# Fitting a nanobody to CutA

The target is the divalent-cation tolerance protein CutA from Paracoccaceae, possibly one domain of it: MILRLLTYLSSPEAARALATALLDARLIACANIGPAVESHYTWDGARQVDAETQLWLKTRTDLRDRVMAEITRLHPYEVPLIAADEIDVNADYAAWVSDQTR

The starting binder is a 122-residue nanobody: EVQLQASGGGFVQPGGSLRLSCAASGAISKIYAMGWFRQAPGKEREFVSAIEVILGETHYYADSVKGRFTISRDNSKNTVYLQMNSLRAEDTATYYCAWVRRRFPNHYYTYWGQGTQVTVSS

Predicted starting complex, target first:
Amino acid sequence: MILRLLTYLSSPEAARALATALLDARLIACANIGPAVESHYTWDGARQVDAETQLWLKTRTDLRDRVMAEITRLHPYEVPLIAADEIDVNADYAAWVSDQTR
Amino acid sequence: EVQLQASGGGFVQPGGSLRLSCAASGAISKIYAMGWFRQAPGKEREFVSAIEVILGETHYYADSVKGRFTISRDNSKNTVYLQMNSLRAEDTATYYCAWVRRRFPNHYYTYWGQGTQVTVSS
Repeated sequence: MILRLLTYLSSPEAARALATALLDARLIACANIGPAVESHYTWDGARQVDAETQLWLKTRTDLRDRVMAEITRLHPYEVPLIAADEIDVNADYAAWVSDQTR
Repeated sequence: EVQLQASGGGFVQPGGSLRLSCAASGAISKIYAMGWFRQAPGKEREFVSAIEVILGETHYYADSVKGRFTISRDNSKNTVYLQMNSLRAEDTATYYCAWVRRRFPNHYYTYWGQGTQVTVSS
């Protein structure tokens, strides 16, 4: 069982910067950057379409609060999505995630 | 609400130097960027310099001020400075500081300070 997190950023460059900061702090084991997506939503009564970059992160389940707080602190948006779910993975991968986030 | 206080303007001879300060107070939340704009009489407000503070710092300068002006901020991150060297008559303007929050991908809110006058003349 590991934790997977999802957030979106305005560019691949921003996603790389966030991923690098989290990897350097050993708060995540892996970041998957991509793909570019279209984000459709309403803001102040007007329909919007923005390009965003998807970012998936993998870490230990017990780091949830620390990782979410750090993403919140570093994220360029005031209102980012930071979603988390626990996922079952192969044992070797879970062990590797634990080793990388020591 | 963020409140911005700009200071440091004045009269200076061509070739002289001034240092502008902009102090932020009030309800300060996450900052995307901070910087300086200027407006001469009868002209539109124009960009001078900015620090983008997302995931590090990036410094930007208008072409007209590159090499003469330096933007910086203090470690408290509540004050931004503009060091203006080699001043020219064309730099005469009211200088405004700006403090930018980024709410969502393309949604920004800008706080403006009161202007500080810079006059460059012999």

Residues are numbered sequentially along each chain, without an antibody numbering scheme. The site includes a helical patch around target Ala14, Ala17 and Leu18, a loop bearing Pro76, Tyr77 and Glu78, and strands carrying aromatic Tyr41 and Trp43 and acidic Asp50 and Glu52. The binder's CDR2 lies against the helical patch, CDR1 reaches the loop, and CDR3 spans loop and strands.

Every structure here, and every gain, loss or tie, is computed rather than measured. Each round mutates the incumbent, the best binder so far.

## 1. What comes of Leu55 to Phe and Arg102 to Asp?

Binder Leu55 rests on target Ala14, Ala17, Leu18 and Leu74. Arg102 hydrogen-bonds to target Ser10, lies against Tyr77 and pairs backbones with Glu78.

Predicted binding is much weaker, and no reliable pose emerges. Asp may be repelled by target Glu78, though the bulkier Phe could also contribute.

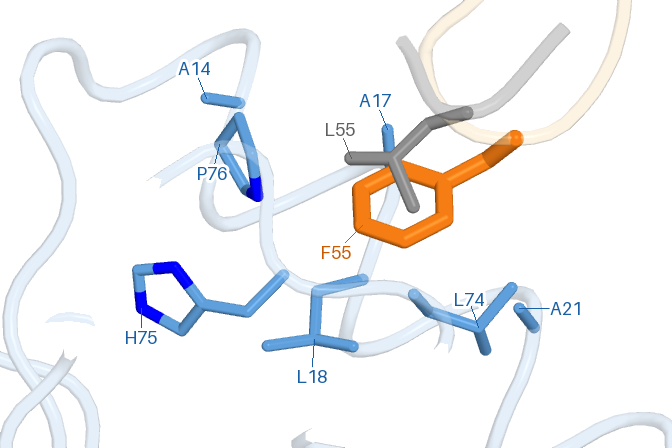
Leu55 to Phe beside target Ala14, Ala17, Leu18 and Leu74, with the old side chain gray, the new one orange and target residues blue. Here and below, any dashes link polar atoms that lie close in one sampled model; a bond that most other predictions lack is treated as absent in the text.

## 2. How do Leu55 to Ile and Phe104 to Leu fare?

Leu55 covers the target's helical patch, while Phe104 in CDR3 lies against target Tyr41 and Trp43.

The pair comes out behind in the prediction, with its placement uncertain. Both changes stay hydrophobic, so shape may matter: Ile branches nearer the backbone, and Leu lacks a flat ring.

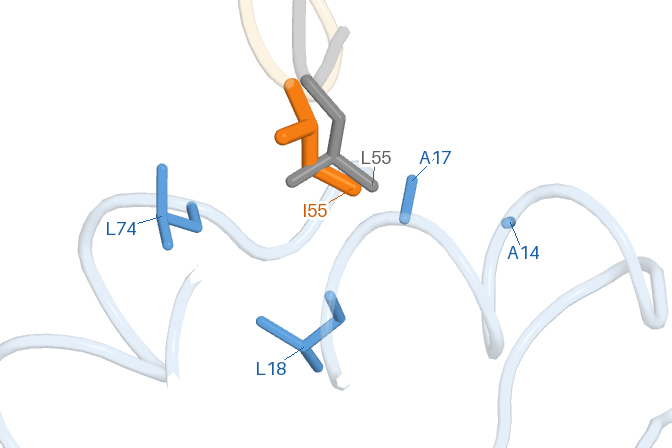
Leu55 to Ile with target Ala14, Ala17, Leu18 and Leu74.

## 3. What about Leu55 to Tyr, Arg101 to Gln and Arg102 to Pro?

Leu55 sits on the helices, Arg101 forms a salt bridge with target Glu78, and Arg102 pairs with that residue's backbone.

This is a far poorer predicted binder, with no dependable pose. Gln has no charge and Pro no backbone NH, so the hold on Glu78 may suffer, whatever Tyr does.

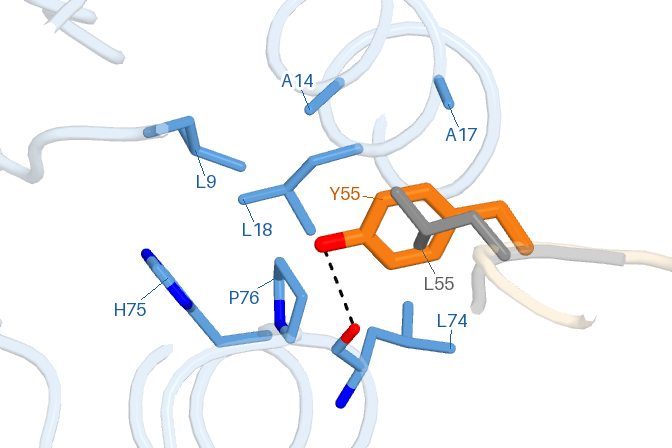
Leu55 to Tyr amid target Ala14, Ala17, Leu18 and Leu74.

## 4. What follows from Lys30 to Arg, Ile54 to Thr, Arg103 to Pro and Phe104 to Leu?

Lys30 hydrogen-bonds to the backbone of target Thr72, His75 and Tyr77, and Ile54 touches target Pro76. Arg103 pairs backbones with target Glu78 and Val79 and, like Phe104, leans on Trp43.

The set is predicted to be deleterious, and the binder cannot be placed with confidence. Pro could disrupt the backbone pairing, but no mutation is isolated.

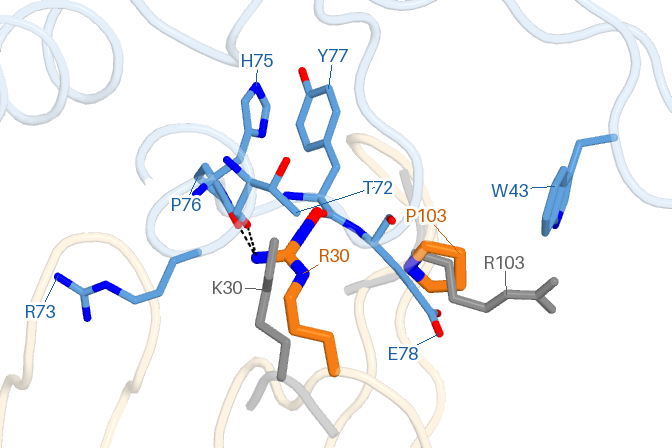
Lys30 to Arg and Arg103 to Pro near target Trp43, His75, Tyr77 and Glu78.

## 5. What do Glu52 to Gln, Arg101 to Lys and Arg103 to Leu do?

The binder's Glu52 has no lasting target contact. Arg101 bridges to target Glu78, and Arg103 touches Trp43 and Glu78 while pairing with the loop backbone.

The combination is predicted to be neutral, so the incumbent stays. Gln52 remains free, Lys101 keeps the salt bridge, and Lys30 now touches target Glu78. Leu103 keeps Trp43 but loses the backbone pairing. Neither arginine seems indispensable here.

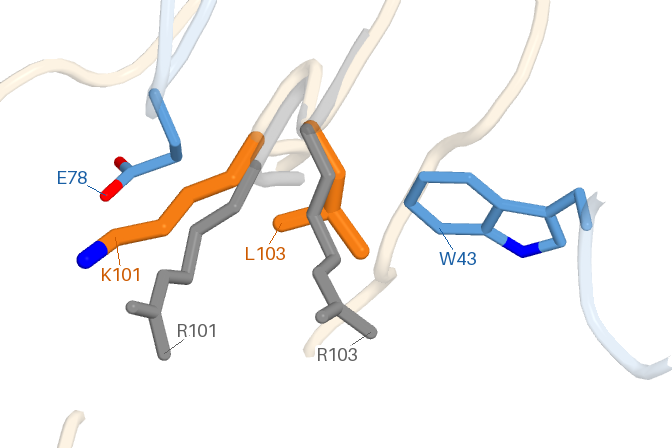
Arg103 to Leu and Arg101 to Lys with target Trp43 and Glu78.

## 6. How does the binder take Phe104 to Leu and Asn106 to Glu?

Phe104 meets target Tyr41 and Trp43, and Asn106 hydrogen-bonds to target Asp50.

Together they are expected to hurt, and the pose is unresolved. Glu would put a negative charge beside Asp50, while Leu again removes the ring.

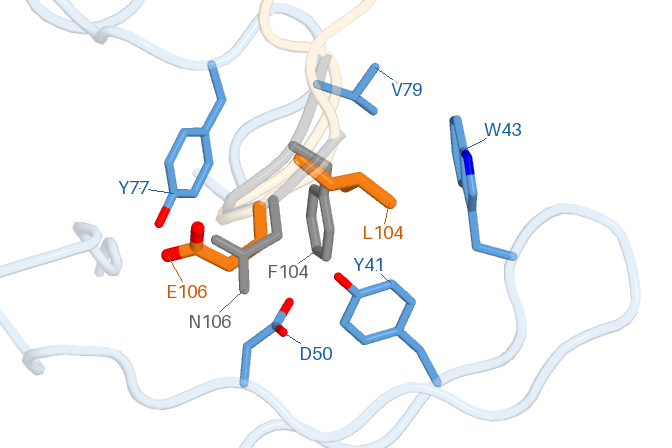
Phe104 to Leu and Asn106 to Glu near target Tyr41, Trp43 and Asp50.

## 7. What results from Arg103 to Lys, Phe104 to Leu, Asn106 to Leu and His107 to Met?

Arg103 and Phe104 both touch target Trp43, and Asn106 bonds to target Asp50. His107 hydrogen-bonds to target Tyr41 and nestles against Trp43 and Gln48.

The variant falls far behind in the prediction, without a trustworthy pose. Stripping rings and hydrogen-bonding groups together probably leaves CDR3 poorly matched to the strands.

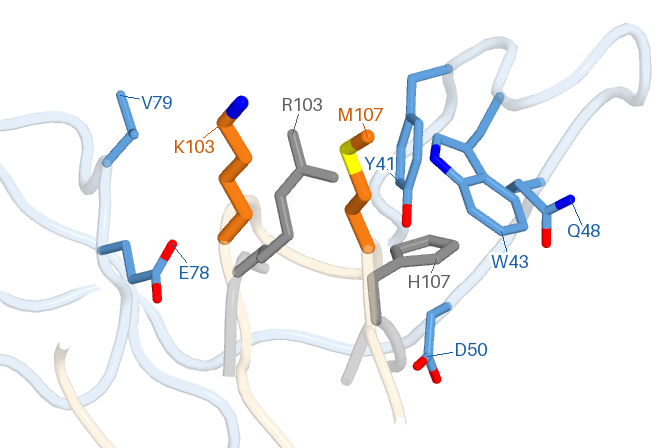
Arg103 to Lys and His107 to Met near target Tyr41, Trp43, Gln48 and Glu78.

## 8. Where do Gly56 to Ile and Phe104 to Tyr lead?

Gly56 in CDR2 makes no steady contact, and Phe104 rests on target Tyr41 and Trp43.

Predicted binding is stronger, and both mutations enter the incumbent. Ile56 reaches target Ala17, while Tyr104 keeps the old contacts and adds Tyr77 and Val79. Each appears to cover more hydrophobic surface, so the credit cannot be divided.

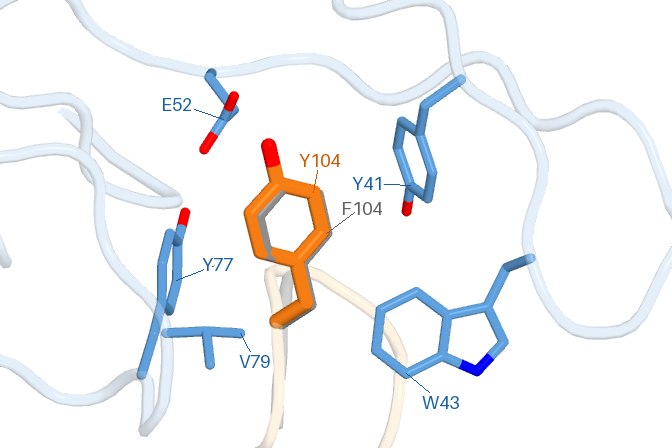
Phe104 to Tyr among target Tyr41, Trp43, Tyr77 and Val79.

## 9. What happens with Lys30 to Arg, Ile54 to Arg and Arg103 to Val?

Lys30 bonds to the backbone in and near the target's loop, and Ile54 touches Pro76. Arg103 lies on target Trp43, pairs backbones with Glu78 and Val79, and in this incumbent also bridges to Glu78.

The result is a better predicted binder and becomes the incumbent. Arg30 now forms a salt bridge with target Glu78, and Arg54 hydrogen-bonds to the backbone of Thr72, Arg73 and His75. Val103 preserves the backbone pairing and the Trp43 contact. Binder Ile56 also gains target Ala14, and binder Tyr109 bonds to Trp43.

Arg54 plausibly suits the exposed carbonyls at a helix end, while Arg30 replaces the charge pairing that position 103 gives up.

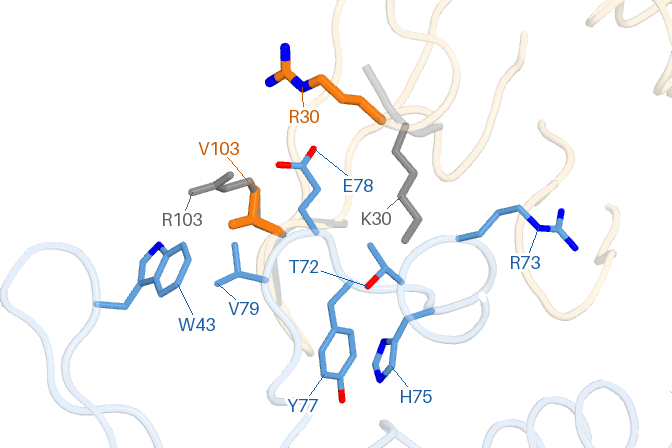
Arg103 to Val and Lys30 to Arg with target Trp43, Glu78 and Val79.

## 10. How do Arg101 to Ser, Tyr104 to Phe, Pro105 to Phe and His107 to Ser turn out?

Arg101 bridges to target Glu78, and Tyr104 and His107 both engage Tyr41 and Trp43. Pro105 sits against target Asp50, Glu52 and Tyr77.

Predicted binding is far weaker, with no convincing pose. The serines probably cannot reach the old partners, and Phe105 may crowd the strands.

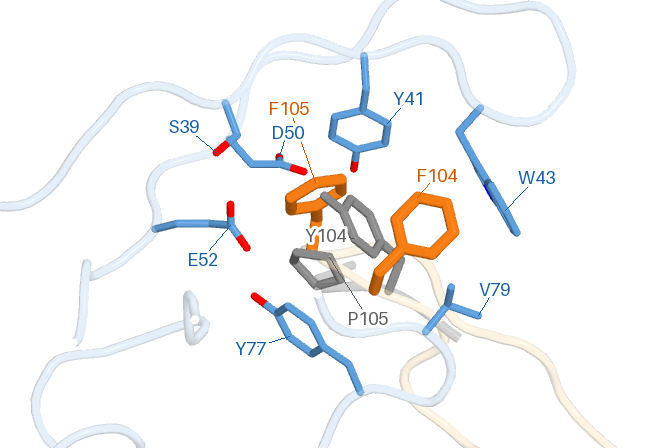
Pro105 to Phe and Tyr104 to Phe near target Tyr41, Asp50, Glu52 and Tyr77.

## 11. What is the effect of Tyr104 to Met and Tyr109 to Asn?

Tyr104 touches target Tyr41, Trp43 and Tyr77, and Tyr109 hydrogen-bonds to Trp43.

The pair is predicted to be strongly deleterious. Met104 loses target Tyr77, and Asn109 leaves Trp43 and only grazes Glu78. Arg30 trades its salt bridge for backbone bonds, Val103 stops pairing with Glu78, and Ile56 loses Ala14. The two tyrosines may help seat the whole binder.

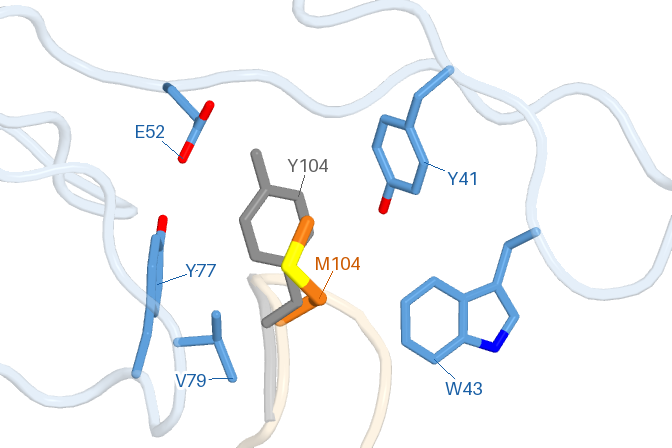
Tyr104 to Met with target Tyr41, Trp43 and Tyr77.

## 12. What do Leu55 to Phe and Pro105 to Arg bring?

Leu55 now covers target Ala14, Ala17, Leu18 and Pro76. Pro105 touches target Asp50, Glu52 and Tyr77.

They come out far behind in the prediction. Yet Phe55 stays on the patch, swapping Pro76 for Leu74, and Arg105 adds target Ser39, Tyr41 and a salt bridge to Glu52. Elsewhere, Arg30 exchanges its bridge for backbone bonds, and Ile56 loses target Glu13 and Ala14. The added bulk may shift the binder, costing more than the new contacts repay.

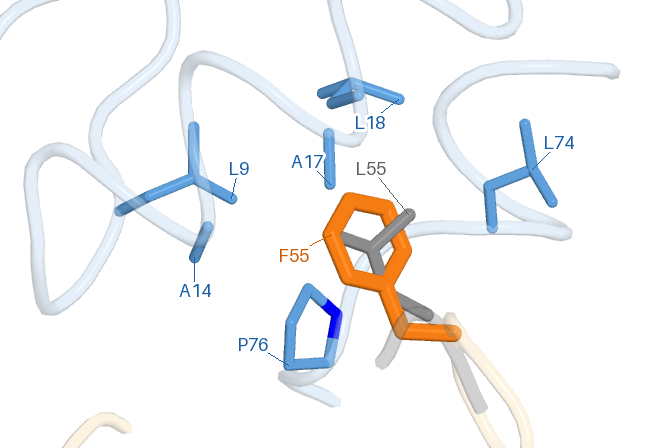
Leu55 to Phe against target Ala14, Ala17, Leu18, Leu74 and Pro76.

## 13. How about Ile56 to His and Tyr104 to Arg?

Ile56 lies along target Glu13, Ala14 and Ala17, while Tyr104 meets Tyr41, Trp43 and Tyr77.

This variant is a poorer predicted binder. His56 finds no stable partner. Arg104 keeps target Trp43, bridges to Glu52 and bonds to the Val79 backbone, but leaves both target tyrosines. Arg101 also lies less closely against Glu78. The polar gains apparently fail to offset the lost packing.

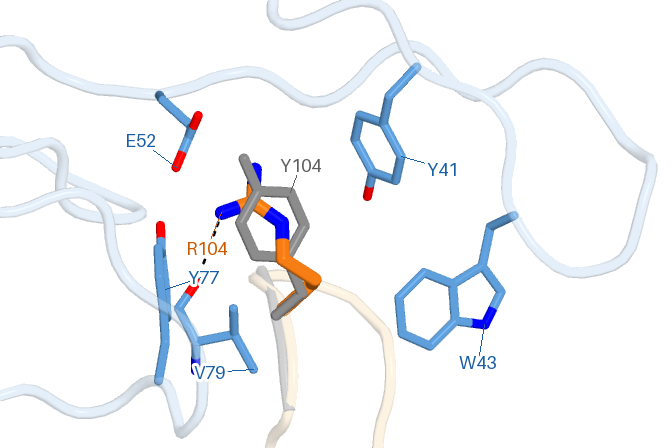
Tyr104 to Arg with target Trp43, Glu52, Tyr77 and Val79.

## 14. What comes of Tyr32 to Met, Arg101 to Lys and Arg102 to His?

Tyr32 in CDR1 rests on target Pro76, and Arg101 bridges to Glu78. Arg102 engages target Ser10, Pro76, Tyr77 and the Glu78 backbone.

These are expected to hurt badly, and no firm pose is found. Since Lys101 is tolerated in round 5, suspicion falls more on the shorter His102 or the lost ring at 32.

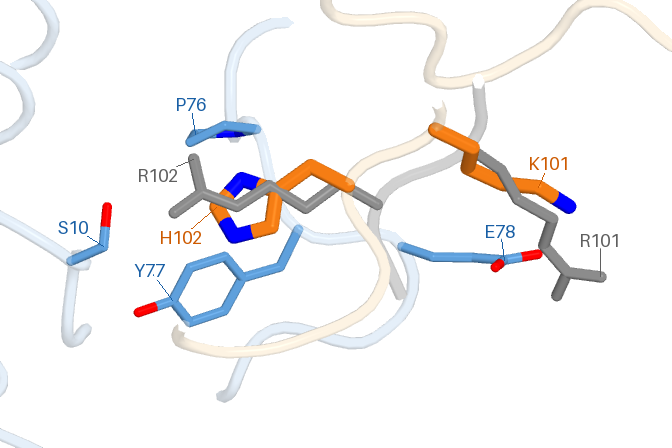
Arg102 to His and Arg101 to Lys near target Ser10, Pro76, Tyr77 and Glu78.

## 15. How do Arg54 to Ile and Val103 to Leu compare?

Arg54 bonds to the backbone of target Thr72, Arg73 and His75. Val103 touches target Trp43 and pairs with Glu78 and Val79.

Predicted binding is weaker. Ile54 returns to target Pro76, while Leu103 keeps Val's contacts and adds packing on Glu78. Arg30 swaps its bridge for backbone bonds, and Ile56 slips off Glu13 and Ala14. Losing the hydrogen-bond donor at 54 seems the likelier cause.

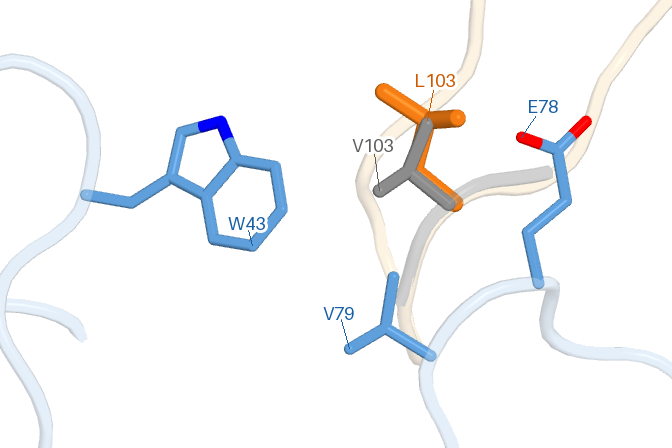
Val103 to Leu with target Trp43, Glu78 and Val79.

## 16. What follows from Tyr32 to Phe and Arg101 to His?

Tyr32 touches target Pro76, and Arg101 makes its salt bridge with Glu78.

The variant lands far behind in the prediction. Phe32 still touches Pro76, and His101 offers Glu78 a hydrogen bond in place of the bridge. Arg30 settles against Glu78, and Tyr109 loses target Trp43. Histidine is usually uncharged, which may explain the drop, though the missing Tyr32 hydroxyl could also matter.

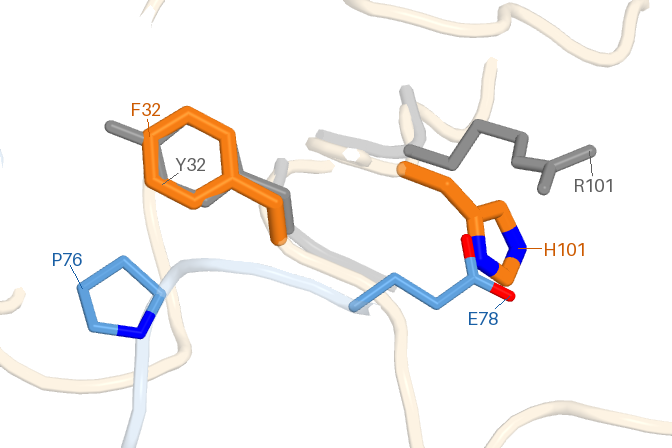
Arg101 to His and Tyr32 to Phe beside target Pro76 and Glu78.

## 17. What do Arg30 to Asn, Ile56 to Ala and Val103 to Ile do?

Arg30 bridges to target Glu78, Ile56 lines the helical patch, and Val103 meets Trp43 and the loop backbone.

The set is predicted to be deleterious. Asn30 touches Glu78 without a charge, Ala56 loses the helix, and Ile103 keeps the pairing while adding packing on Glu78. Arg54 and Leu55 pick up target Pro76 and Leu74 respectively, but Tyr109 releases Trp43. The shortened side chains at 30 and 56 are plausible causes.

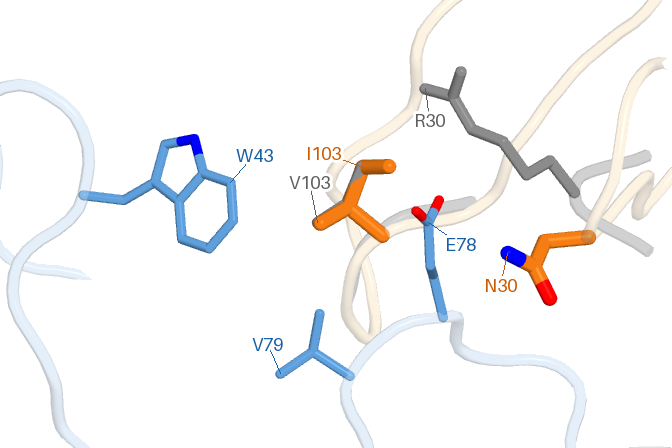
Val103 to Ile and Arg30 to Asn with target Trp43, Glu78 and Val79.

## 18. How do Ile28 to Thr, Glu52 to Gln, Arg54 to Lys and Pro105 to Ala fare?

Binder Ile28 and Glu52 have no steady target contacts. Arg54 bonds to the backbone of target Thr72, Arg73 and His75, and Pro105 touches target Asp50, Glu52 and Tyr77.

This design comes out ahead in the prediction, and all four mutations carry forward. Thr28 and Gln52 stay free, Lys54 bonds only to the Arg73 backbone, and Ala105 just brushes target Tyr41, Asp50 and Tyr77. Tyr104 gains a hydrogen bond to target Glu52, while Ile56 loses Ala14 and Asn106 loses its bond to Asp50.

Ala may give Tyr104 room to settle, but the contacts do not clearly explain the gain.

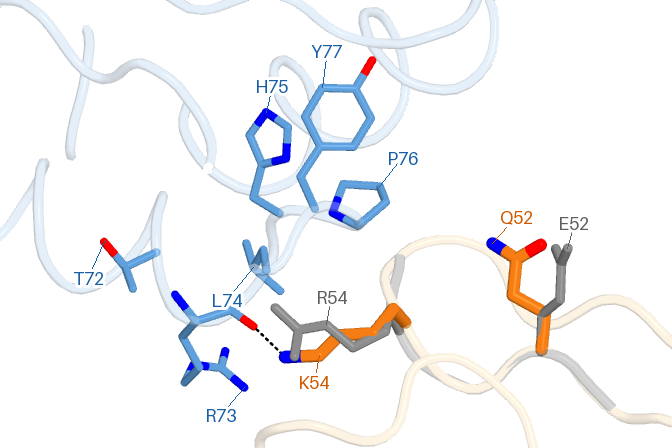
Arg54 to Lys and binder Glu52 to Gln, shown with target Thr72, Arg73, His75 and Pro76.

## 19. What happens with Arg30 to Leu, Tyr32 to Leu, Val103 to Tyr and Tyr104 to Arg?

Arg30 bridges to target Glu78, Tyr32 touches Pro76, and Val103 meets Trp43 and the loop backbone. Tyr104 lies among target Tyr41, Trp43 and Tyr77 and bonds to Glu52.

Predicted binding is much weaker. Leu30 touches Glu78 without a bridge, Leu32 keeps Pro76, and Tyr103 adds packing on Glu78 and Val79. Arg104 bridges to target Glu52 but leaves Trp43. Asn106 regains Asp50, while Lys54 loses Arg73 and Arg102 loses Pro76. As in round 13, a bridge from 104 seems unable to cover the accompanying losses.

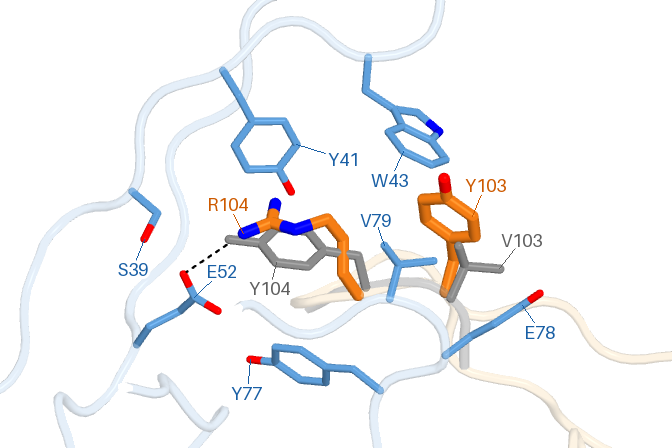
Tyr104 to Arg and Val103 to Tyr among target Tyr41, Trp43, Glu52 and Glu78.

## What does CutA want from a binder?

The best design overall comes from round 18: EVQLQASGGGFVQPGGSLRLSCAASGATSRIYAMGWFRQAPGKEREFVSAIQVKLIETHYYADSVKGRFTISRDNSKNTVYLQMNSLRAEDTATYYCAWVRRVYANHYYTYWGQGTQVTVSS

It is a far better predicted binder than the start, with a confidently modelled interface. It carries Thr28, Arg30, Gln52, Lys54, Ile56, Val103, Tyr104 and Ala105.

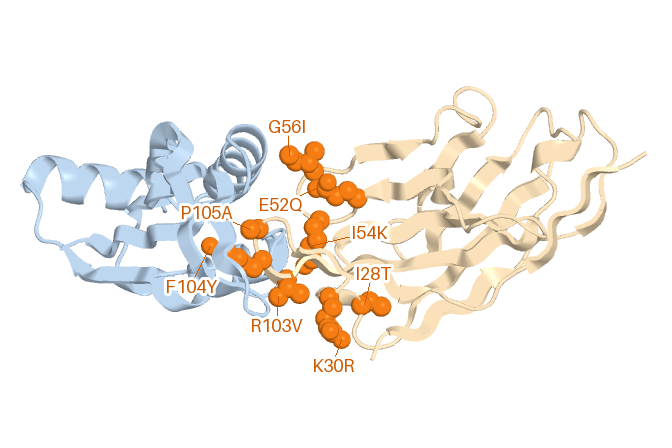
The whole final complex, with the target pale blue, the binder pale orange and side chains that differ from the start as orange spheres.

Mutations always come in groups, so individual preferences are inferences. At the target's loop, the predictions favor positive charges at binder 30 and 101 facing Glu78, Tyr32 on Pro76, and Arg102 reaching Ser10. The backbone of binder 102 and 103 pairs with target Glu78 and Val79, and compact Val suffices at 103.

On the helices, they favor aliphatic Leu55 and Ile56, with Lys or Arg at 54 donating hydrogen bonds to the target backbone. On the strands, they favor Tyr104, His107 and Tyr109 around target Tyr41 and Trp43, with a small residue at 105.

The predictions disfavor designs with aromatics at 55, bulk at 105, proline at 102 or 103, uncharged residues at 30 or 101, or no ring at 104. Acids placed near target Glu78 or Asp50 also fare poorly, and a new salt bridge to target Glu52 is not expected to make up for disturbed contacts elsewhere.